Fitting a minibinder to an SRPBCC family protein

The surface this binder covers, on an SRPBCC family protein from Planotetraspora, spans a helix bearing leucines and arginines, neighbouring strands with aromatic side chains, and the loops around them. The binder is a helical protein of 68 residues.

Target sequence: MRYEWGEYAFDGAVTVECPSADVLRWLVMPDLMSRWIAGLEAVTLIDSQPDVVGAHTRLDYGGGARSPGTFHGEVVELSDQILIRCYRPAFAQDKYERTVRYDLRAIGAATALRCSVQTRLLGVPAVLRRLPQRNEQVHLNRSLERLRSLAGGRQQLPLLRRIRDSGLQAQPL

Starting binder: RLEREEIEYYLWLFSWFAGGDGADFDEYEDLSYSEQFRRARRRLKRKYPDEFDDEIDEFFDELLREIE

Structure prediction before any mutation:
């Protein structure tokens, strides 16, 4: 089997009814990330502050031994308008790379938020990459809607618990 | 012929494609790698019935030949 890198990308957007600084806090703080990213059980900060370039987080997902388990994320760009995080799984770190970019634009008292995701996989032919693209788009949309609800002061949604209960794993965001 | 690390990568990847519900995949770890791949194929075909086509089946057939 020949090793080739393949990649896919997708994005989503929401308008959040709070200032961009508050949205950014929801994106970078470990205890807030676990509340809106579907399927995420715990986020642990490793040897850094959470809101700086180089901030290193460990994302833990539920499931068994064959589950993806643990991802390591690093903030590679951070400003009032942009957050870029690069993720690698603890298992197979040389074969999977994911870059997540958030763009924040203030609109009065609200924030237009766009999330762009690019995933690179080794040894995965194009025909197989069709499978995760649909699933990941659905999970991104659900996670962003939960962020919109929580950060905008709306009631908490049971969506995160339902996803966890079904055993569906969220994607690192 | 696939090395052990490559086989484990594919099994991890297929669990991830299934949405990260690894319960079925954990139950398979006492099975031969060939049987684990056959069960992974069934699981993914069940989850993605409209997207799982002959090209994907052929990819799995190729993987199985590389193990056996």
């Amino acid at each position: 089997m020949r090793y080739e890198w393949g990649e896919y990308a997708f994005d989503g957007a929401v308008t959040v009814e709070c200032p961009s600084a508050d949205v950014l806090r929801w994106l970078v703080m470990p205890d807030l990330m676990s509340r809106w990213i579907a399927g995420l059980e715990a986020v642990t900060l490793i040897d850094s502050q959470p809101d700086v370039v180089g901030a290193h987080t460990r994302l833990d997902y539920g499931g068994g031994a064959r589950s993806p388990g643990t991802f390591h994320g690093e903030v590679v760009e951070l400003s009032d308008q942009i957050l870029i995080r690069c993720y690698r799984p603890a298992f197979a770190q040389d074969k999977y790379e994911r870059t997540v970019r958030y763009d924040l634009r203030a609109i009065g008292a609200a924030t237009a938020l766009r999330c762009s995701v690019q995933t690179r996989l080794l040894g995965v032919p194009a025909v197989l990459r069709r499978l995760p693209q649909r699933n990941e788009q659905v999970h991104l949309n659900r996670s962003l809607e939960r962020l919109r609800s929580l950060a905008g002061g709306r009631q908490q949604l049971p969506l995160l618990r339902r996803i966890r209960d079904s055993g569906l794993q969220a994607q690192p965001l | 012929r696939l090395e052990r690390e490559e086989i484990e990568y594919y099994l991890w990847l297929f669990s991830w494609f299934a949405g990260g519900d690894g319960a079925d995949f954990d139950e398979y770890e006492d099975l031969s790698y060939s049987e684990q791949f056959r069960r992974a194929r069934r699981r993914l075909k069940r989850k993605y019935p409209d997207e799982f086509d002959d090209e994907i089946d052929e990819f799995f057939d190729e993987l199985l030949r590389e193990i056996e």

All structures and shifts in binding described here come from computation, not from experiment. Each mutant is built on the best design so far, the incumbent, and compared with it.

Problem: Binder Trp16, in helix 1, rests against target Pro68, Tyr96 and Gln171. What comes of changing tryptophan 16 to arginine?

Solution: The mutation is expected to help, and the mutant becomes the incumbent. Arg16 hydrogen-bonds to the target backbone at Pro68 and Ala170 and lies against Phe71 and Gln169. A flexible chain with a charged tip may suit these loops better than a rigid ring.

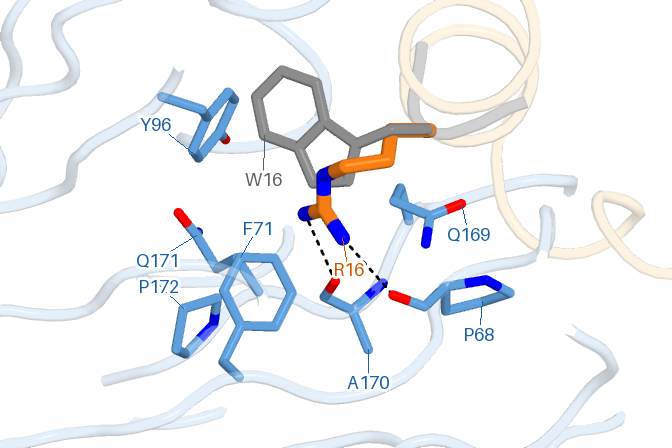
Tryptophan 16 to arginine, with the old side chain gray, the new one orange, and target residues including Pro68, Phe71 and Ala170 blue. Throughout, dashed lines are the polar contacts of just the one model drawn; the text follows the consensus of the predictions, so the two can differ.

Problem: Binder Tyr9, in helix 1, touches target Ala92 and hydrogen-bonds to the backbone of Lys95 and Leu122. Binder Tyr48, in a loop, hydrogen-bonds to target Asn135 and the Leu131 backbone. What about tyrosine 9 to valine with tyrosine 48 to glutamate?

Solution: This pair is expected to hurt badly. The binder can no longer be placed reliably on the target. Losing aromatic bulk and hydrogen bonds is a plausible cause, though neither mutation can be singled out.

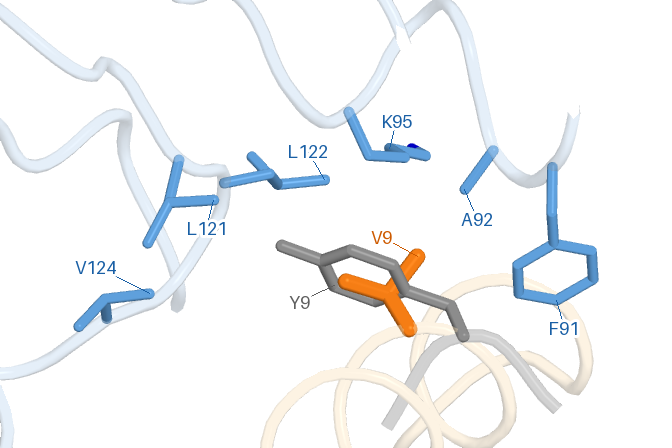
Tyrosine 9 to valine, near target Ala92, Lys95 and Leu122.

Problem: Binder Trp12, in helix 1, nestles among target Arg66, Pro89, Phe91 and Tyr96. How does tryptophan 12 to methionine fare?

Solution: The incumbent stays, as the mutation is expected to hurt. Met12 touches target Pro68 and Tyr96 but misses Pro89 and Phe91, suggesting that a slim chain cannot cover this broad patch of rings.

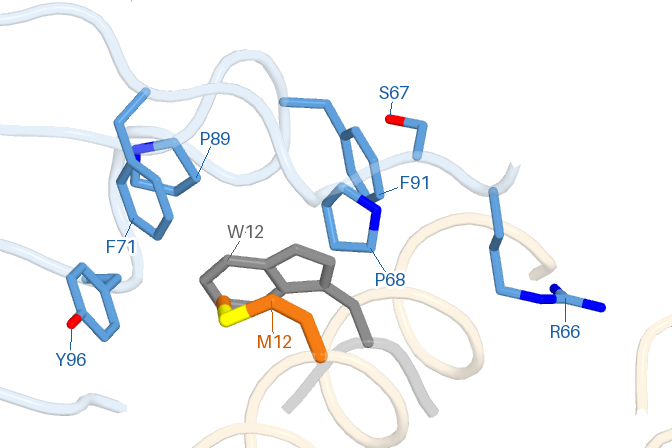
Tryptophan 12 to methionine, among target Pro68, Pro89, Phe91 and Tyr96.

Problem: Binder Leu63, in helix 4, only grazes target Arg2. What does leucine 63 to tryptophan do?

Solution: It is expected to hurt. Trp63 finds no lasting partner, and the salt bridge from binder Glu66 to target Arg2 disappears. The bulk may disturb its neighbours while adding nothing itself.

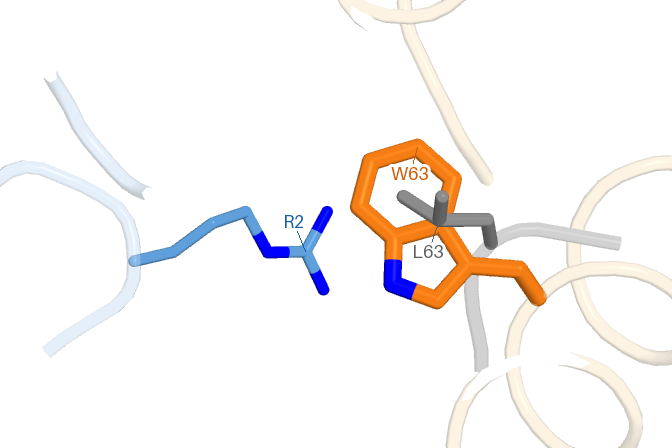
Leucine 63 to tryptophan, beside target Arg2.

Problem: In helix 1, binder Leu13 sits against target Tyr96 and Leu121, while binder Ser15 hydrogen-bonds to the backbone of target Arg66. What follows from leucine 13 to glutamate with serine 15 to alanine?

Solution: Together they are expected to hurt severely, and no dependable model of the complex emerges. A charge in a greasy site is probably costly, but alanine's lack of a hydroxyl could also matter.

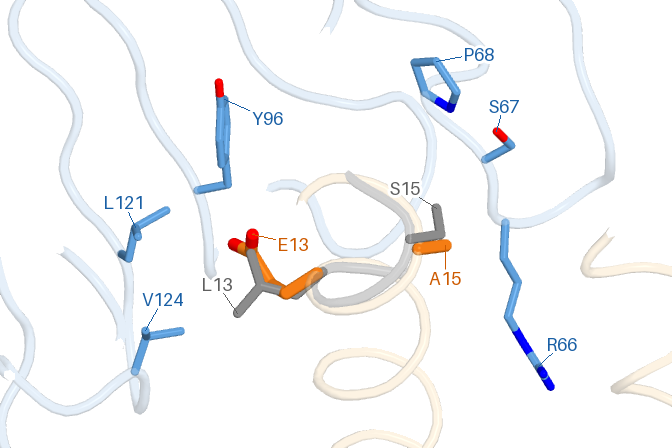
Leucine 13 to glutamate and serine 15 to alanine, with target Arg66, Tyr96 and Leu121.

Problem: Binder Leu11, in helix 1, leans on target Arg66, and binder Ile56, in helix 4, meets target Val127, Leu128 and Leu131. How about leucine 11 to glutamate with isoleucine 56 to tyrosine?

Solution: These mutations are expected to hurt greatly. Glu11 makes no stable contact, while Tyr56 keeps the same partners and adds a hydrogen bond to the Val127 backbone. Binder Glu8 and Gln36 also release target Arg66. Those losses, or crowding by tyrosine, may be responsible.

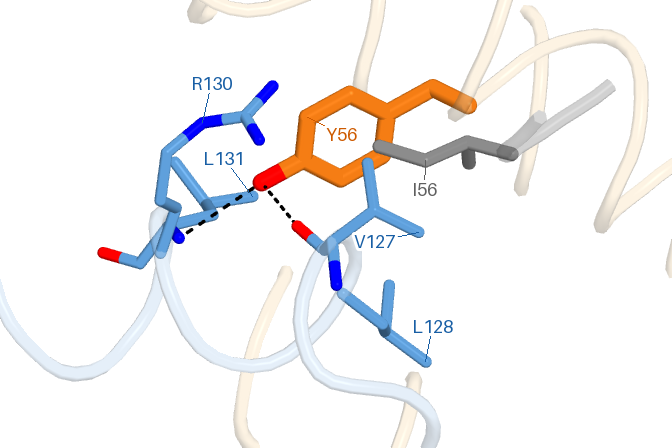
Isoleucine 56 to tyrosine, against target Val127, Leu128 and Leu131.

Problem: Binder Phe14, in helix 1, and Phe52, in a loop, just brush target Leu128 and Leu131 respectively. What happens with phenylalanine 14 to isoleucine plus phenylalanine 52 to valine?

Solution: The combination is expected to hurt. Neither replacement holds on to the target, and binder Ile56 loses target Leu131. One or both rings may brace the binder's contact face.

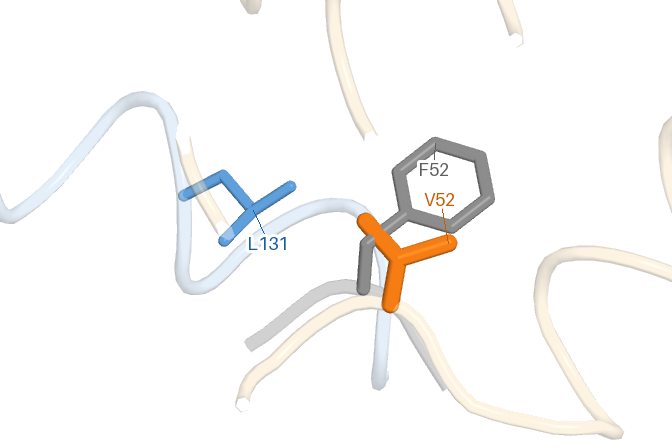
Phenylalanine 52 to valine, near target Leu131.

Problem: Binder Phe59, in helix 4, covers target Pro125 and Leu128. What is the effect of phenylalanine 59 to glutamate?

Solution: Glutamate here is expected to hurt. It touches target Pro125 and Val127, but both it and binder Ile56 lose Leu128. A short acidic chain is probably poor cover for this nonpolar patch.

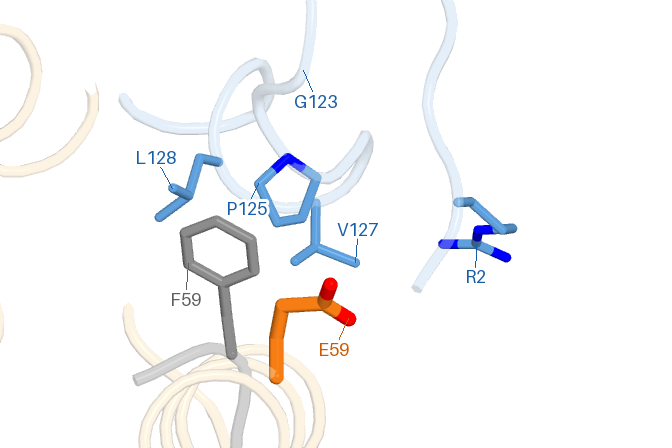
Phenylalanine 59 to glutamate, by target Pro125, Val127 and Leu128.

Problem: Binder Phe17, in helix 1, contacts target Leu128 and Pro132, and binder Glu29, in a loop, skims target Arg66. What of phenylalanine 17 to tryptophan with glutamate 29 to histidine?

Solution: The pair is expected to help, and both join Arg16 in the incumbent. Trp17 keeps the old partners and also reaches target Leu121 and Leu131, while His29 hydrogen-bonds to target Arg66. The gain could come from wider hydrophobic cover, the new bond, or both.

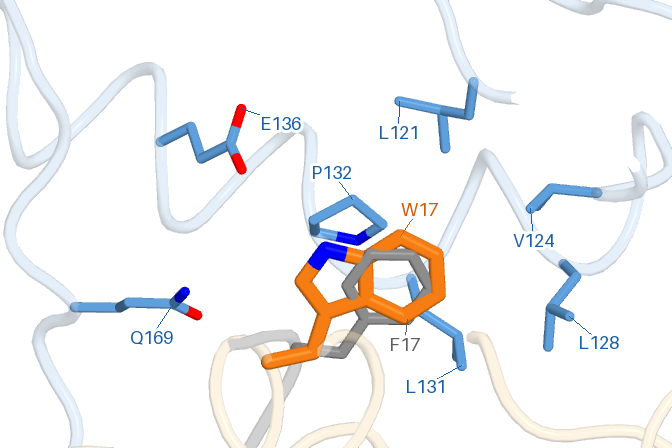
Phenylalanine 17 to tryptophan, among target Leu121, Leu128, Leu131 and Pro132.

Problem: Binder Asp26, in helix 2, hydrogen-bonds to the backbone of target Ala65. How does aspartate 26 to serine turn out?

Solution: Little change is expected, so the incumbent stands. Ser26 has no regular target contact, which suggests that the bond contributes little.

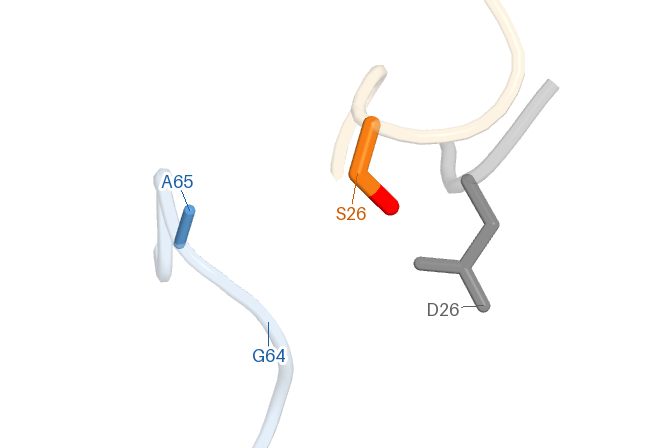
Aspartate 26 to serine, beside target Gly64 and Ala65.

Problem: Binder Arg4, in helix 1, has no lasting contact with the target. What does arginine 4 to glutamate bring?

Solution: The mutation is expected to be neutral and is not kept. Glu4 also stays clear of the target, presumably too far away for its charge to matter.

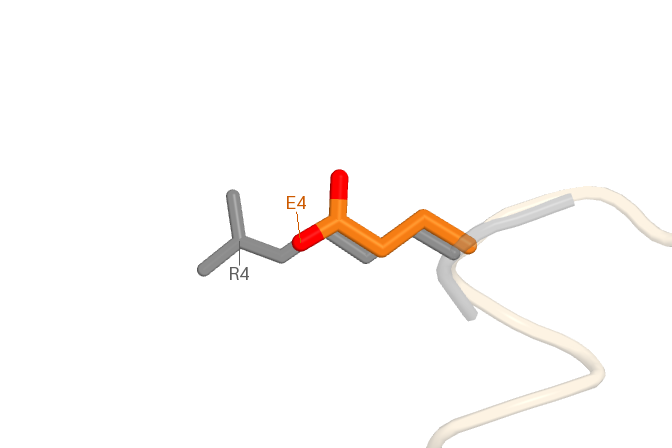
Arginine 4 to glutamate, with no target residue close enough to draw.

Problem: Binder Gln36, in helix 3, hydrogen-bonds to target Arg66. What results from glutamine 36 to arginine?

Solution: It is expected neither to help nor to hurt, and glutamine stays. Arg36 loses the bond, but binder Asp26 forms a salt bridge with target Arg66 and binder Phe25 meets target Phe91, perhaps compensating.

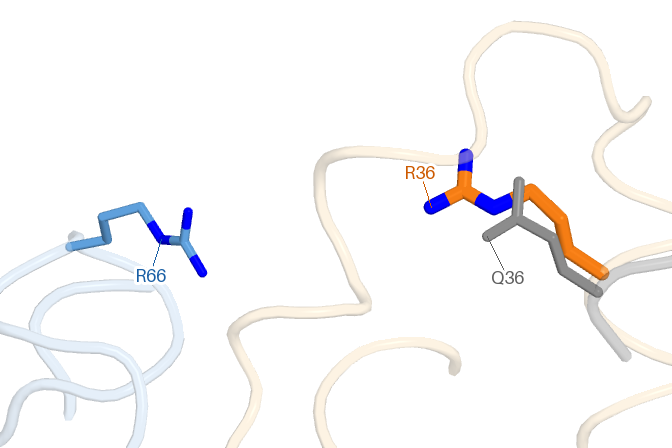
Glutamine 36 to arginine, near target Arg66.

Problem: Binder Trp12 now touches target Pro68, Phe71, Pro89, Phe91 and Tyr96 and hydrogen-bonds to the Pro68 backbone. Binder Ile56 meets target Val127, Leu128 and Leu131. What about tryptophan 12 to tyrosine with isoleucine 56 to phenylalanine?

Solution: The two are expected to hurt a great deal. Tyr12 loses the hydrogen bond along with target Phe71 and Tyr96, whereas Phe56 adds target Arg130. Thinner cover at 12 or crowding at 56 would each fit earlier mutants, but their shares cannot be separated.

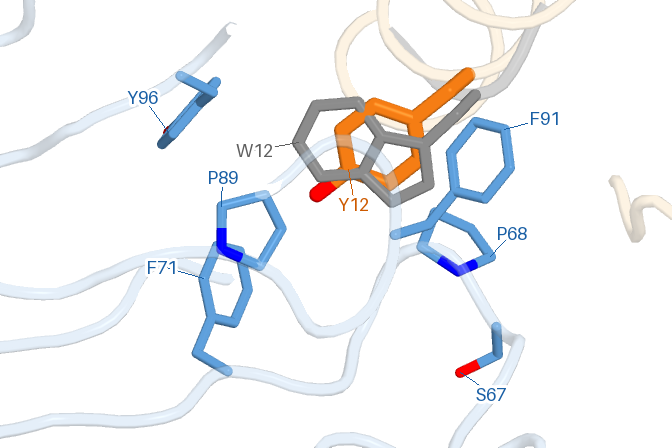
Tryptophan 12 to tyrosine, among target Pro68, Phe71, Phe91 and Tyr96.

Problem: Binder Phe59 still lies over target Pro125 and Leu128. How does phenylalanine 59 to lysine fare?

Solution: Lysine is expected to help and enters the incumbent. It keeps both partners and adds target Val127, while binder Tyr9 and Leu13 gain target Val124. Its long hydrocarbon stem probably supplies cover that glutamate cannot, with the charged tip free to reach water.

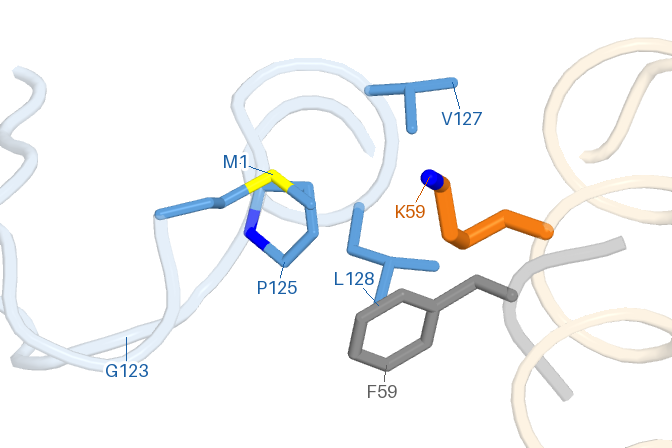
Phenylalanine 59 to lysine, by target Pro125, Val127 and Leu128.

Problem: Binder Arg16 lies along target Phe71 and Gln169 and hydrogen-bonds to the Ala170 backbone. What comes of arginine 16 to lysine?

Solution: No real difference is expected, and arginine remains. Lys16 touches target Phe71 and Tyr96, and its backbone hydrogen-bonds to Gln169. A long, positive side chain seems to matter more than the particular bond to Ala170.

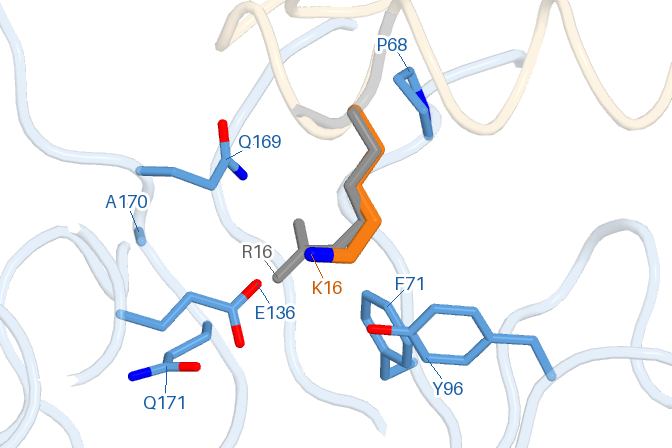
Arginine 16 to lysine, near target Phe71, Tyr96, Gln169 and Ala170.

The best design combines tryptophan 16 to arginine, phenylalanine 17 to tryptophan, glutamate 29 to histidine and phenylalanine 59 to lysine. It is predicted to bind far better than the starting binder, and its interface is modelled with confidence.

Final binder: RLEREEIEYYLWLFSRWAGGDGADFDEYHDLSYSEQFRRARRRLKRKYPDEFDDEIDEKFDELLREIE

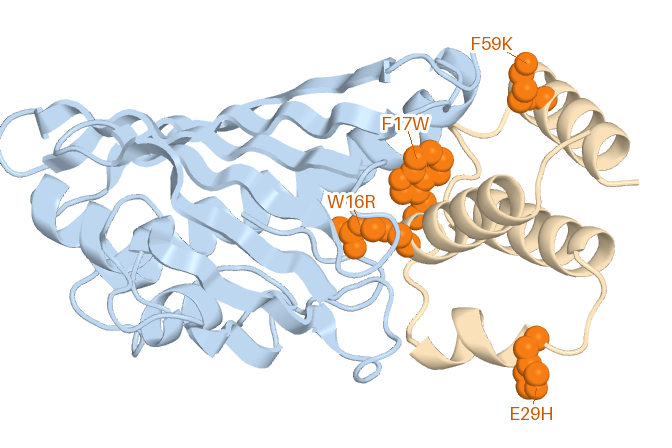
The final complex, with the target pale blue, the binder pale orange, and side chains that differ from the start as orange spheres.

The predictions favor a binder that covers two hydrophobic regions. Around target Phe91, Tyr96 and Val124, they favor tryptophan at binder position 12, flanked by Tyr9, Leu13 and an arginine or lysine at 16. Along the target's Pro125 to Pro132 stretch, they favor binder Trp17, Tyr48 and Ile56, backed by Phe14 and Phe52, with lysine at 59. At the rim, binder Glu51, Asp53 and Glu55 pair with target Arg134 or Arg130, though no mutant tests them.

The evidence is clearest at binder positions 12, 16 and 59, where single mutations isolate the effect. The predictions argue against methionine at 12, glutamate at 59 and tryptophan at 63. Less certainly, since these come from paired mutations, they disfavor trimming the other interface aromatics, putting acids in place of Leu11 or Leu13, and placing a ring at 56.